Residue substitutions in a minibinder against a lactadherin-like protein

The target was a lactadherin-like protein from Lytechinus variegatus, possibly a single domain of it.

Target sequence: MGVKDGRIPNSRLTSSSVWPSNSVSMGRLDFELVAGAWLAAEDDSDPWVKIDLGKPSYVTGVIVQGRNRPISPYYRQWVTSVYISHSLDDIDWVFALEQECGTKKVYAANFDFNSHVTLLFPGPINARYVRIHPITHHEHPSMRFEVLGGHNITTR

Starting minibinder, 68 residues: HLKGFSIRELKDIIKILEADIKAIKRMLKEARRNGDSANYIEFLEDALENAKAFKQMTEKRLKYLESQ

The two are predicted to dock like this:
């Protein structure tokens, strides 16, 4: 929904932190230059990225991808599990939940530096804002991302 | 993040960032000529500034290691 192709401006991509000289926009899906991903700051104990879709939209999930800088294969990085949360107003946030126990759903995320992993909600949700919250990682919490969804058909 | 890299690896990173800077400048020239969206052009401009800053930071780390 506009992260990869630039329909969402840089100003609508934010994060809890960035590693020095790293903008959140370096985490747009499939971008391969510069740092090769969004990199959280070294000391960030609760990392997240936030995508502002600009208006309420039907969201079906996200795509996550690791950091692609093959020039240093010893420091390839990716997020291995995440929570996902969403909001209409950037104030009240709802986490995707495990159906069995109602705790925050732990999504298995990337297993390498470059493959797309698609993470789906059980059904479409109505959101303007989406956050992806790395829980575990290989080497460093570094991520490329996209939001999945369709046109909002509730307004004609 | 740079702390674990050798002098040789830092030099390689600088060369790749120099190539990235050149590639992004070409992508910007193409995007402006093709009339691509303002948001996409702003993304590429941000990428260029990130590459320059990352190169500069890597050069500082390299200079520090070479002075020890």
């Amino acid at each position: 929904m506009g992260v990869k192709d630039g329909r969402i401006p840089n100003s609508r991509l934010t994060s809890s932190s960035v590693w020095p000289s790293n903008s959140v926009s370096m985490g747009r899906l499939d971008f391969e230059l510069v740092a090769g991903a969004w990199l959280a700051a070294e000391d960030d104990s609760d990392p997240w990225v936030k995508i502002d879709l600009g208006k309420p939209s039907y969201v079906t999930g996200v795509i996550v991808q690791g950091r692609n800088r093959p020039i240093s294969p010893y420091y390839r990085q990716w997020v291995t599990s995440v929570y996902i949360s969403h909001s209409l107003d950037d104030i009240d946030w709802v986490f995707a939940l495990e159906q069995e126990c109602g705790t925050k759903k732990v999504y298995a995320a990337n297993f390498d530096f470059n493959s797309h992993v698609t993470l789906l909600f059980p059904g479409p949700i109505n959101a303007r804002y989406v956050r992806i919250h790395p829980i575990t990682h290989h080497e460093h919490p570094s991520m490329r991302f996209e939001v999945l969804g369709g046109h909002n058909i509730t307004t004609r | 993040h740079l702390k674990g890299f050798s002098i040789r690896e830092l030099k390689d990173i600088i060369k790749i960032l120099e190539a990235d800077i050149k590639a992004i400048k070409r992508m910007l020239k193409e995007a402006r000529r093709n009339g691509d969206s303002a948001n996409y052009i702003e993304f590429l401009e941000d990428a260029l500034e990130n590459a320059k800053a990352f190169k500069q930071m890597t050069e500082k780390r390299l200079k520090y290691l070479e002075s020890q």

All structures and effects on binding described here were computed, not measured.

Round 1 changed the binder's phenylalanine 5 to methionine and isoleucine 13 to glutamine, and predicted affinity increased. In the binder's N-terminal loop, Met5 kept the contact with target Tyr75 but gave up Ser72. On helix 1, Ile13 had only grazed target Ile71, whereas Gln13 lay against Tyr75 and hydrogen-bonded to it. An amide suits a tyrosine neighbour, though either substitution could have supplied the gain. This design became the parent, the best so far and the basis for further substitutions.

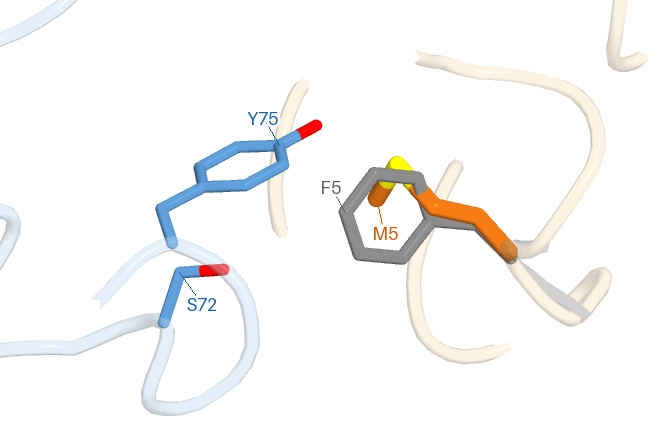
Phenylalanine 5 to methionine near target Ser72 and Tyr75, with the old side chain gray, the new one orange and target residues blue. Dashes in these pictures mark polar contacts in a single prediction; some don't hold up in repeat predictions, and the text doesn't count them.

Round 2 changed alanine 23 to lysine, leucine 28 to isoleucine, aspartate 46 to glutamate and phenylalanine 54 to leucine, which together were predicted to improve binding. Lys23 reached target Leu33, which alanine had not. On helix 2, the longer Glu46 kept a hydrogen bond to target Ser25 and exchanged Ser23 for Asn10 as a bonding partner. Binder Glu42 also gained a backbone hydrogen bond with Asn10. Ile28 stayed out of the interface, and position 54 lost target Ala35. All four substitutions entered the parent.

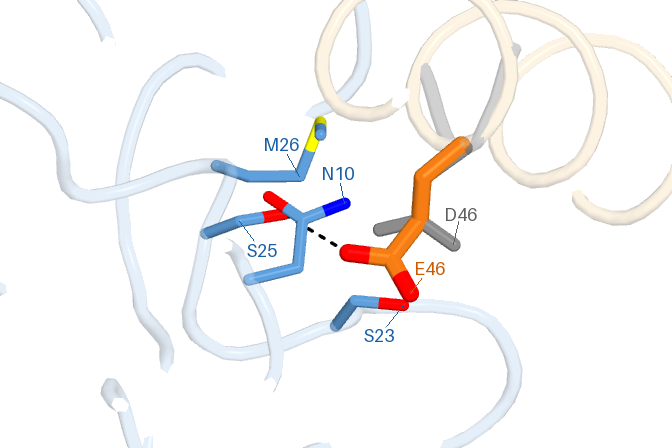
Aspartate 46 to glutamate, with target Asn10, Ser23, Ser25 and Met26.

Round 3 changed histidine 1 to phenylalanine, isoleucine 16 to leucine, glutamate 42 to arginine and phenylalanine 43 to arginine. Predicted affinity decreased sharply. Phe43 had rested against target Ser25, Met26, Arg28 and Phe31. Arg43 instead touched Gly6 and brought its positive charge near Arg28, while position 42 lost its bond with target Asn10. Repulsion and lost aromatic packing probably outweighed the wider contacts of Phe1 and Leu16. The parent was kept.

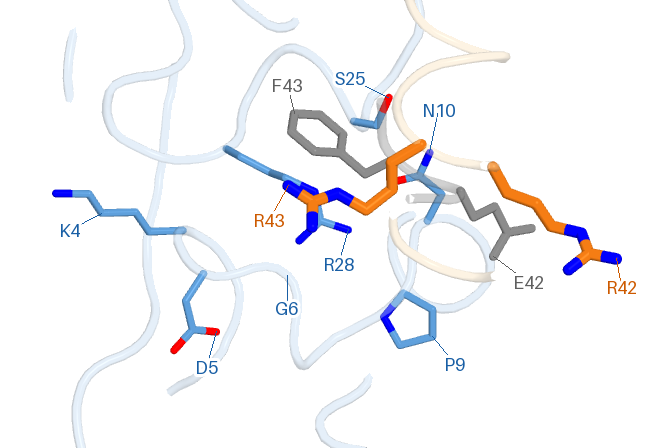
Phenylalanine 43 and glutamate 42 each to arginine, near target Gly6, Asn10, Ser25 and Arg28.

Round 4, aspartate 20 to methionine with alanine 51 to valine, gave a poorer predicted binder and was set aside. On helix 1, Asp20 had touched target Leu33 and hydrogen-bonded to the backbone of Val34. Met20 touched both, along with Pro70, but lacked the bond, and Val51 simply retained alanine's contact with Val34. Extra nonpolar contact may have been poor compensation for leaving a target backbone group without its partner.

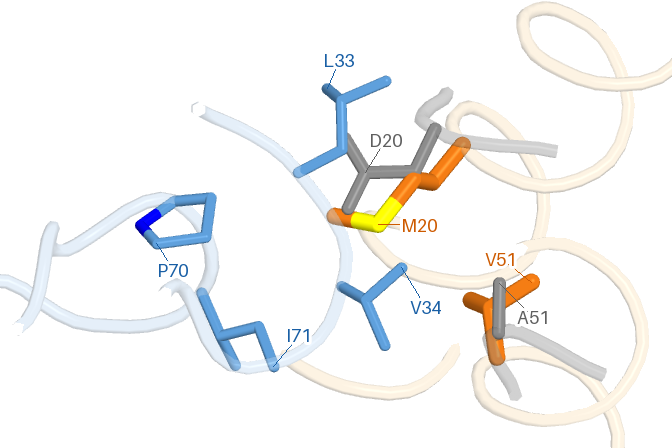
Aspartate 20 to methionine and alanine 51 to valine, with target Leu33, Val34 and Pro70.

Round 5 changed isoleucine 24 to lysine and asparagine 39 to leucine, a pair predicted to be severely damaging. In the parent, Ile24 lay against target Leu33, and Asn39 touched Pro9 while hydrogen-bonding to the Arg7 backbone. The variant could not be placed reliably on the target, so its contacts were unknown. Adding charge beside a leucine and removing a bonding amide were both plausible causes. Neither substitution was kept.

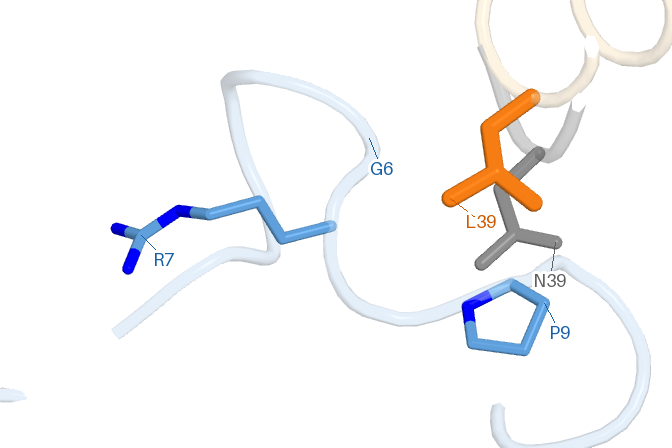
Asparagine 39 to leucine, with target Gly6, Arg7 and Pro9.

Round 6 changed glutamate 42 to serine and asparagine 50 to glutamine, and the result was expected to be a weaker binder. Asn50, on helix 2, had hydrogen-bonded to both the side chain and backbone of target Ser23. Gln50 bonded to the Asn22 backbone instead, suggesting that an extra methylene put the amide out of register. Ser42 also lost the bond with target Asn10, so the cost may have been shared. The parent stood.

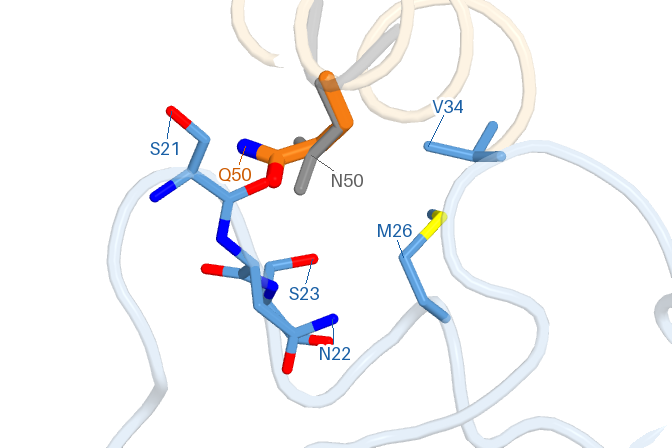
Asparagine 50 to glutamine beside target Asn22, Ser23 and Met26.

Round 7 returned methionine 5 to phenylalanine, glutamine 13 to isoleucine, glutamate 46 to aspartate and leucine 54 to phenylalanine. These reversions were predicted to impair binding and were dropped. Asp46 bonded to target Ser23 and Ser25 again, and the bonds from positions 42 and 46 to target Asn10 disappeared. Position 5 shifted from target Tyr75 to Tyr74, while 13 and 54 made little or no contact in either design. Together with round 2, this suggested that reaching Asn10 was useful, although neither round isolated it.

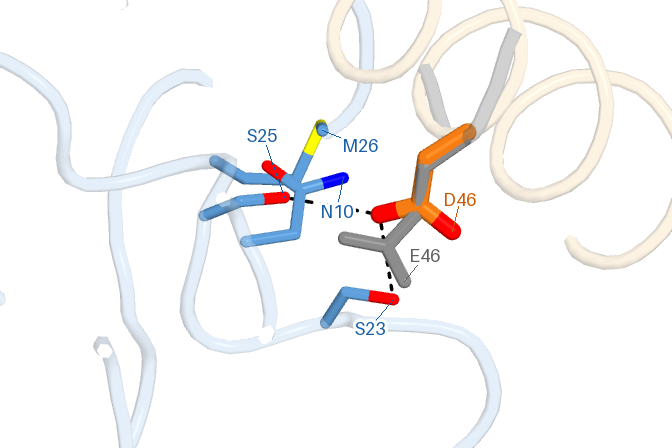
Glutamate 46 to aspartate, with target Asn10, Ser23 and Ser25.

Round 8 changed histidine 1 to serine and alanine 53 to glycine, and was predicted to be advantageous. The substituted residues' own contacts did not explain this. His1 had leaned on target Trp19, which Ser1 only brushed, and position 53 remained at the edge of target Ser21. Binder Asn50, however, gained contact with Ser21 and a hydrogen bond to the target's Asn22 backbone, perhaps through a small adjustment of helix 2. This design became the parent.

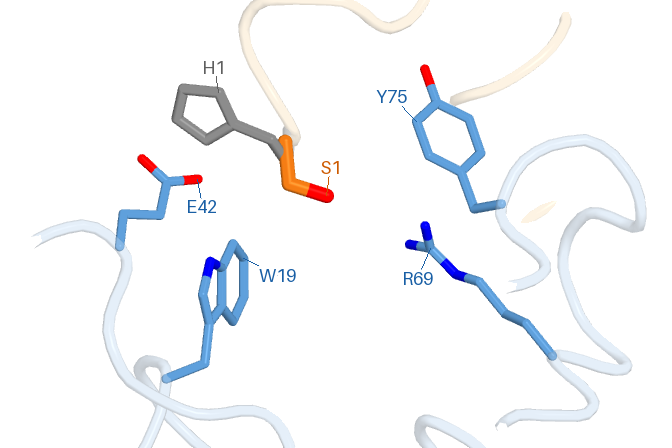
Histidine 1 to serine, with the target's Trp19, Glu42, Arg69 and Tyr75.

In round 9, isoleucine 16 to tyrosine and phenylalanine 43 to leucine decreased predicted affinity. Tyr16 traded nonpolar contact with target Pro70 and Ile71 for packing and a hydrogen bond with Arg69. Leu43 held on to target Arg28 but lost Ser25, Met26 and Phe31. Leucine is hydrophobic, but apparently could not cover this patch as a broad, flat ring did. The parent was retained.

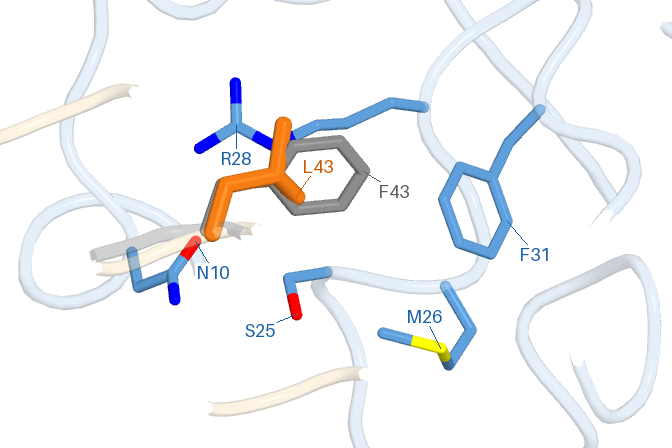
Phenylalanine 43 to leucine among target Ser25, Met26, Arg28 and Phe31.

Round 10, tyrosine 40 to asparagine with glutamate 42 to aspartate, was predicted to be tolerated, with no clear change. Either residue at position 40 merely skimmed target Asp5 and Gly6, and Asp42 preserved the backbone hydrogen bond with target Asn10. Binder Asn39 switched its bond from the target's Arg7 backbone to that of Gly6. Asn50 lost the contacts gained in round 8, a reason not to credit them too heavily. The parent was not replaced.

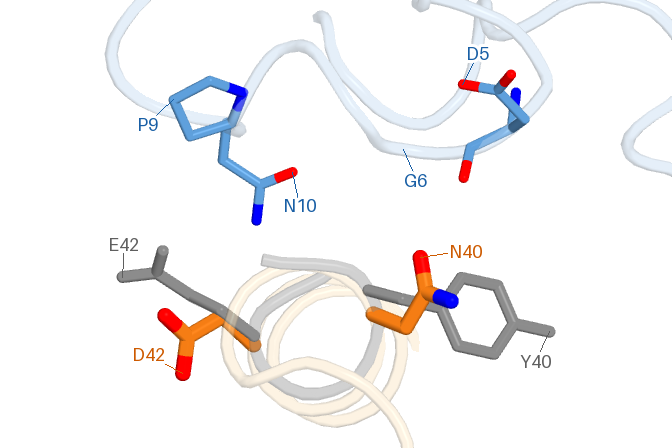
Glutamate 42 to aspartate and tyrosine 40 to asparagine, near target Asp5, Gly6, Pro9 and Asn10.

Round 11 changed aspartate 20 to valine and glutamate 46 to tyrosine, giving a far poorer predicted binder that was discarded. No dependable model of the complex emerged. Judging from the parent, valine could not supply Asp20's hydrogen bond to the target's Val34 backbone, and a bulky tyrosine was unlikely to bridge target Asn10 and Ser25 as Glu46 had. Both helices may thus have lost a polar anchor.

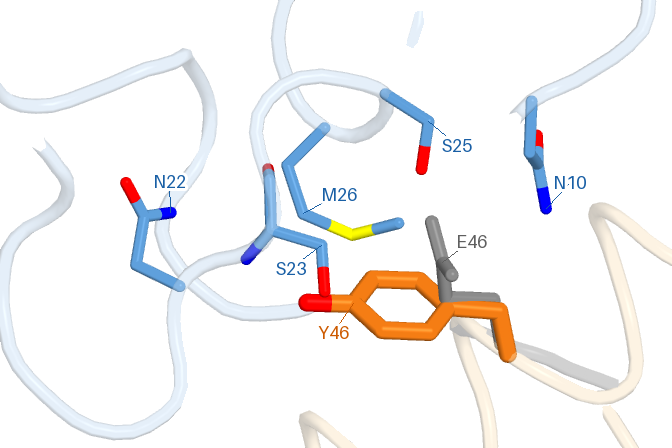
Glutamate 46 to tyrosine, laid onto the parent's pose near target Asn10, Ser23 and Ser25.

Round 12 changed phenylalanine 43 to histidine and alanine 51 to isoleucine, and was predicted to impair binding greatly. The smaller, more polar ring of His43 kept target Ser25, Arg28 and Phe31 but lost Met26. Ile51 still touched target Val34, yet binder Asp20 lost its hold on Leu33 and Val34, possibly crowded out by the larger side chain. Binder Glu42 also lost its bond with target Asn10. The parent remained.

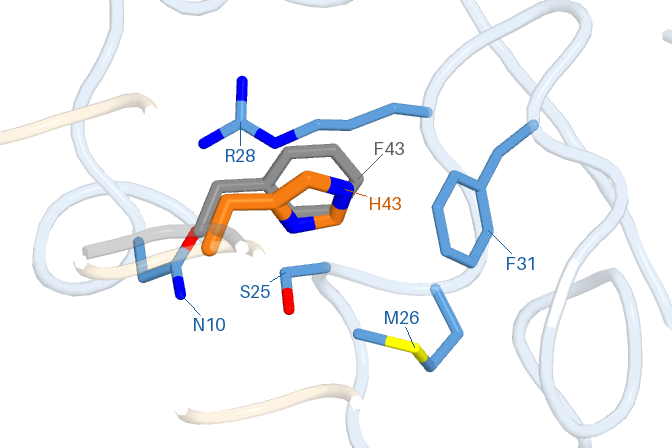
Phenylalanine 43 to histidine, with target Ser25, Met26, Arg28 and Phe31.

In round 13, lysine 23 to tryptophan and asparagine 39 to valine were expected to make a weaker binder. Trp23 touched target Leu33 as lysine had, finding no new partner for its bulk. Val39 stayed against target Pro9, but its side chain could not hydrogen-bond to the Arg7 backbone. As in round 5, loss of that amide was a plausible cost. The pair was not carried forward.

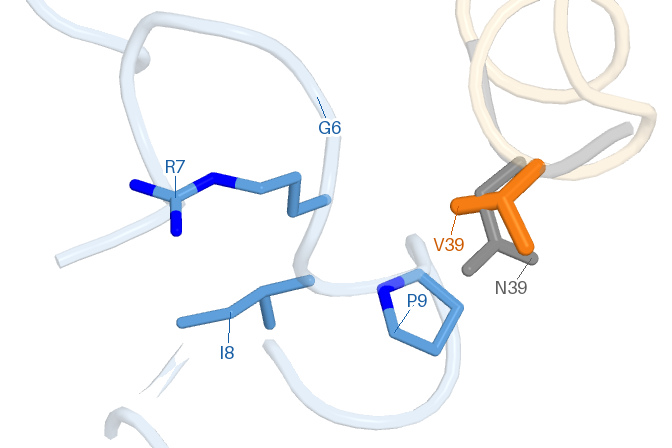
Asparagine 39 to valine beside target Gly6, Arg7, Ile8 and Pro9.

Round 14 changed methionine 5 to glutamine, phenylalanine 43 to tryptophan, glutamate 46 to lysine and asparagine 50 to tyrosine. Predicted affinity decreased steeply, and the parent was kept. Gln5 left target Tyr75, and Trp43 gained Asn10 at the expense of Ser25 and Met26. Lys46 and Tyr50 made none of their predecessors' hydrogen bonds, and binder Ala47 lost target Met26 and Phe31. The larger side chains probably disturbed the close fit of helix 2.

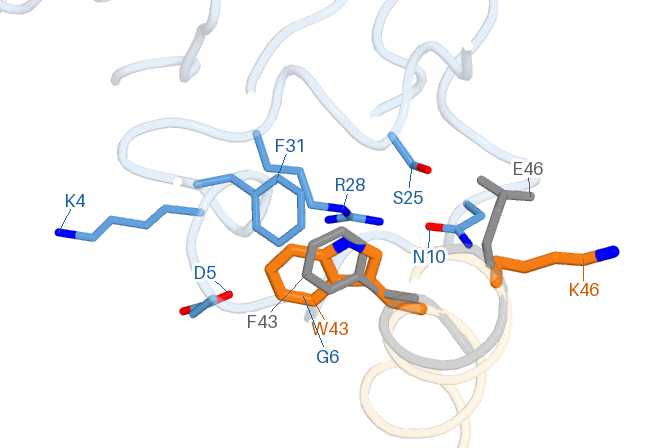
Phenylalanine 43 to tryptophan and glutamate 46 to lysine, near target Asn10, Ser25, Arg28 and Phe31.

Round 15 changed glutamine 13 to histidine, isoleucine 16 to phenylalanine, aspartate 20 to phenylalanine and glutamate 42 to leucine. The set was predicted to be highly damaging and was dropped. In the parent, Gln13 now hydrogen-bonded to target Arg69, Ile16 rested on Pro70 and Ile71, and Asp20 bonded to the Val34 backbone. Rings along this face of helix 1 may have added too much bulk while removing polar contacts, but the variant's placement was too uncertain to tell.

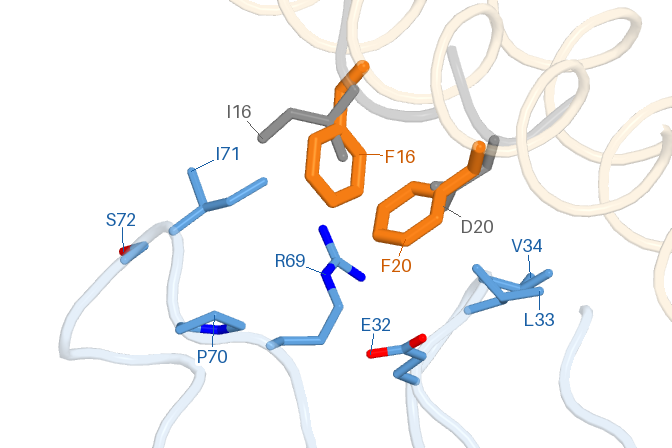
Aspartate 20 and isoleucine 16 each to phenylalanine, with target Leu33, Val34, Arg69, Pro70 and Ile71.

Round 16 changed glutamate 9 to aspartate, alanine 47 to leucine, asparagine 50 to glutamine and glycine 53 to serine, and the design was expected to be a much weaker binder. Positions 9 and 53 were peripheral before and after. Leu47 extended beyond target Met26 and Phe31 to Leu33 and Val34, but binder Lys23 and Ile24 lost Leu33, as though displaced. Gln50 kept a bond to the target's Ser23 side chain but lost those to the Asn22 and Ser23 backbone. The parent stood.

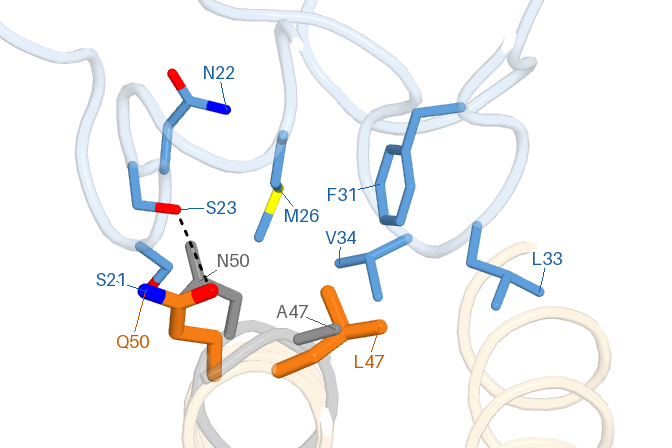
Asparagine 50 to glutamine and alanine 47 to leucine, with target Ser23, Met26, Phe31, Leu33 and Val34.

Round 17 changed methionine 5 to phenylalanine, leucine 17 to tryptophan, glutamate 42 to lysine and alanine 47 to phenylalanine, yielding a far poorer predicted binder. Phe5 added target Tyr74, and Trp17 settled against Val34 and Pro70. However, Lys42 lost target Asn10, Phe47 exchanged Met26 for Ser25, and binder Asn39 lost its bond to target Arg7. As in round 16, bulk at position 47 may have unseated other contacts. None of these substitutions was kept.

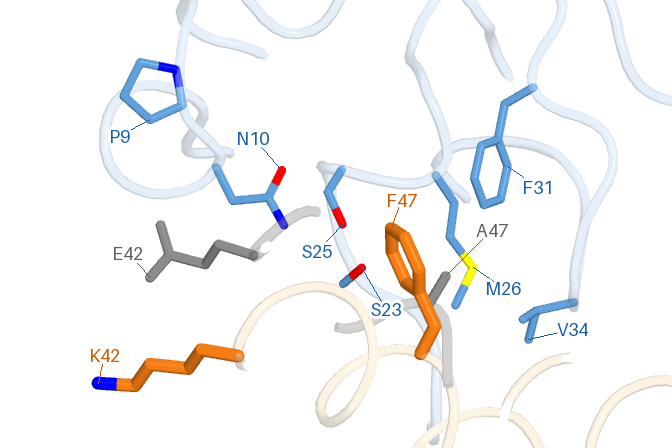
Alanine 47 to phenylalanine and glutamate 42 to lysine, near target Asn10, Ser25, Met26 and Phe31.

Round 18 changed isoleucine 16 to valine and tyrosine 40 to phenylalanine, leaving predicted affinity about the same. Val16 lost target Pro70 but kept Ile71, and binder Glu9 gained a hydrogen bond to target Ser72. Phe40, like tyrosine, hardly met target Asp5 and Gly6. A smaller branched side chain seemed sufficient at 16, and the hydroxyl dispensable at 40. The parent was retained.

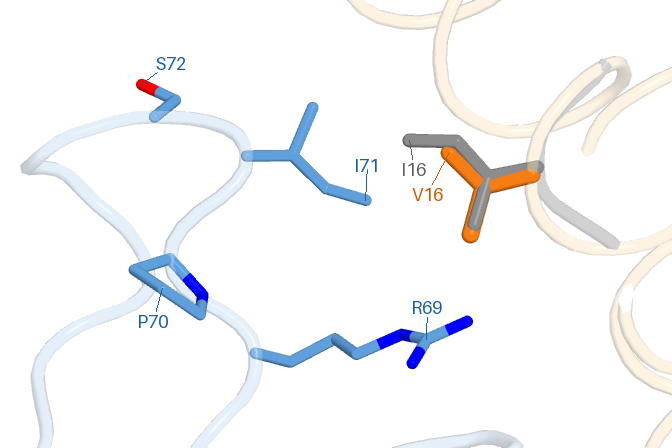
Isoleucine 16 to valine beside target Arg69, Pro70, Ile71 and Ser72.

The best design overall came from round 8 and carried the substitutions of rounds 1, 2 and 8. It was a far better predicted binder than the starting design, and its interface was modelled with confidence.

Final sequence: SLKGMSIRELKDQIKILEADIKKIKRMIKEARRNGDSANYIEFLEEALENAKGLKQMTEKRLKYLESQ

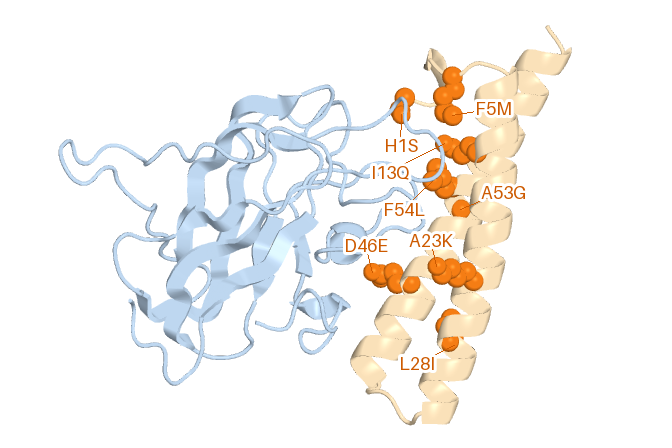
The final complex, with the target pale blue, the binder pale orange and side chains that differ from the start as orange spheres.

Because substitutions always came in groups, the preferences of single positions remained inferences. On binder helix 2, the predictions favored phenylalanine at 43 against target Ser25, Met26, Arg28 and Phe31, with small alanines at 47 and 51 beside Met26, Phe31 and Val34. Around them, they favored polar residues of matching reach: Asn39 for the target backbone near Arg7, an acidic residue at 42 beside Asn10, Glu46 for Asn10 and Ser25, and Asn50 for Ser23.

On helix 1, they favored Asp20 for the target's Val34 backbone, isoleucine or valine at 16 against Ile71, and Lys23 and Ile24 against Leu33. Met5 with Gln13, and Ser1 with Gly53, were favored as pairs, while position 40 accepted varied side chains. The changes to avoid, by these predictions, were positive charge near target Arg28, added bulk at binder positions 47 and 51, aromatic rings at 16, and hydrophobic replacements for the side chains that hydrogen-bonded to the target's backbone.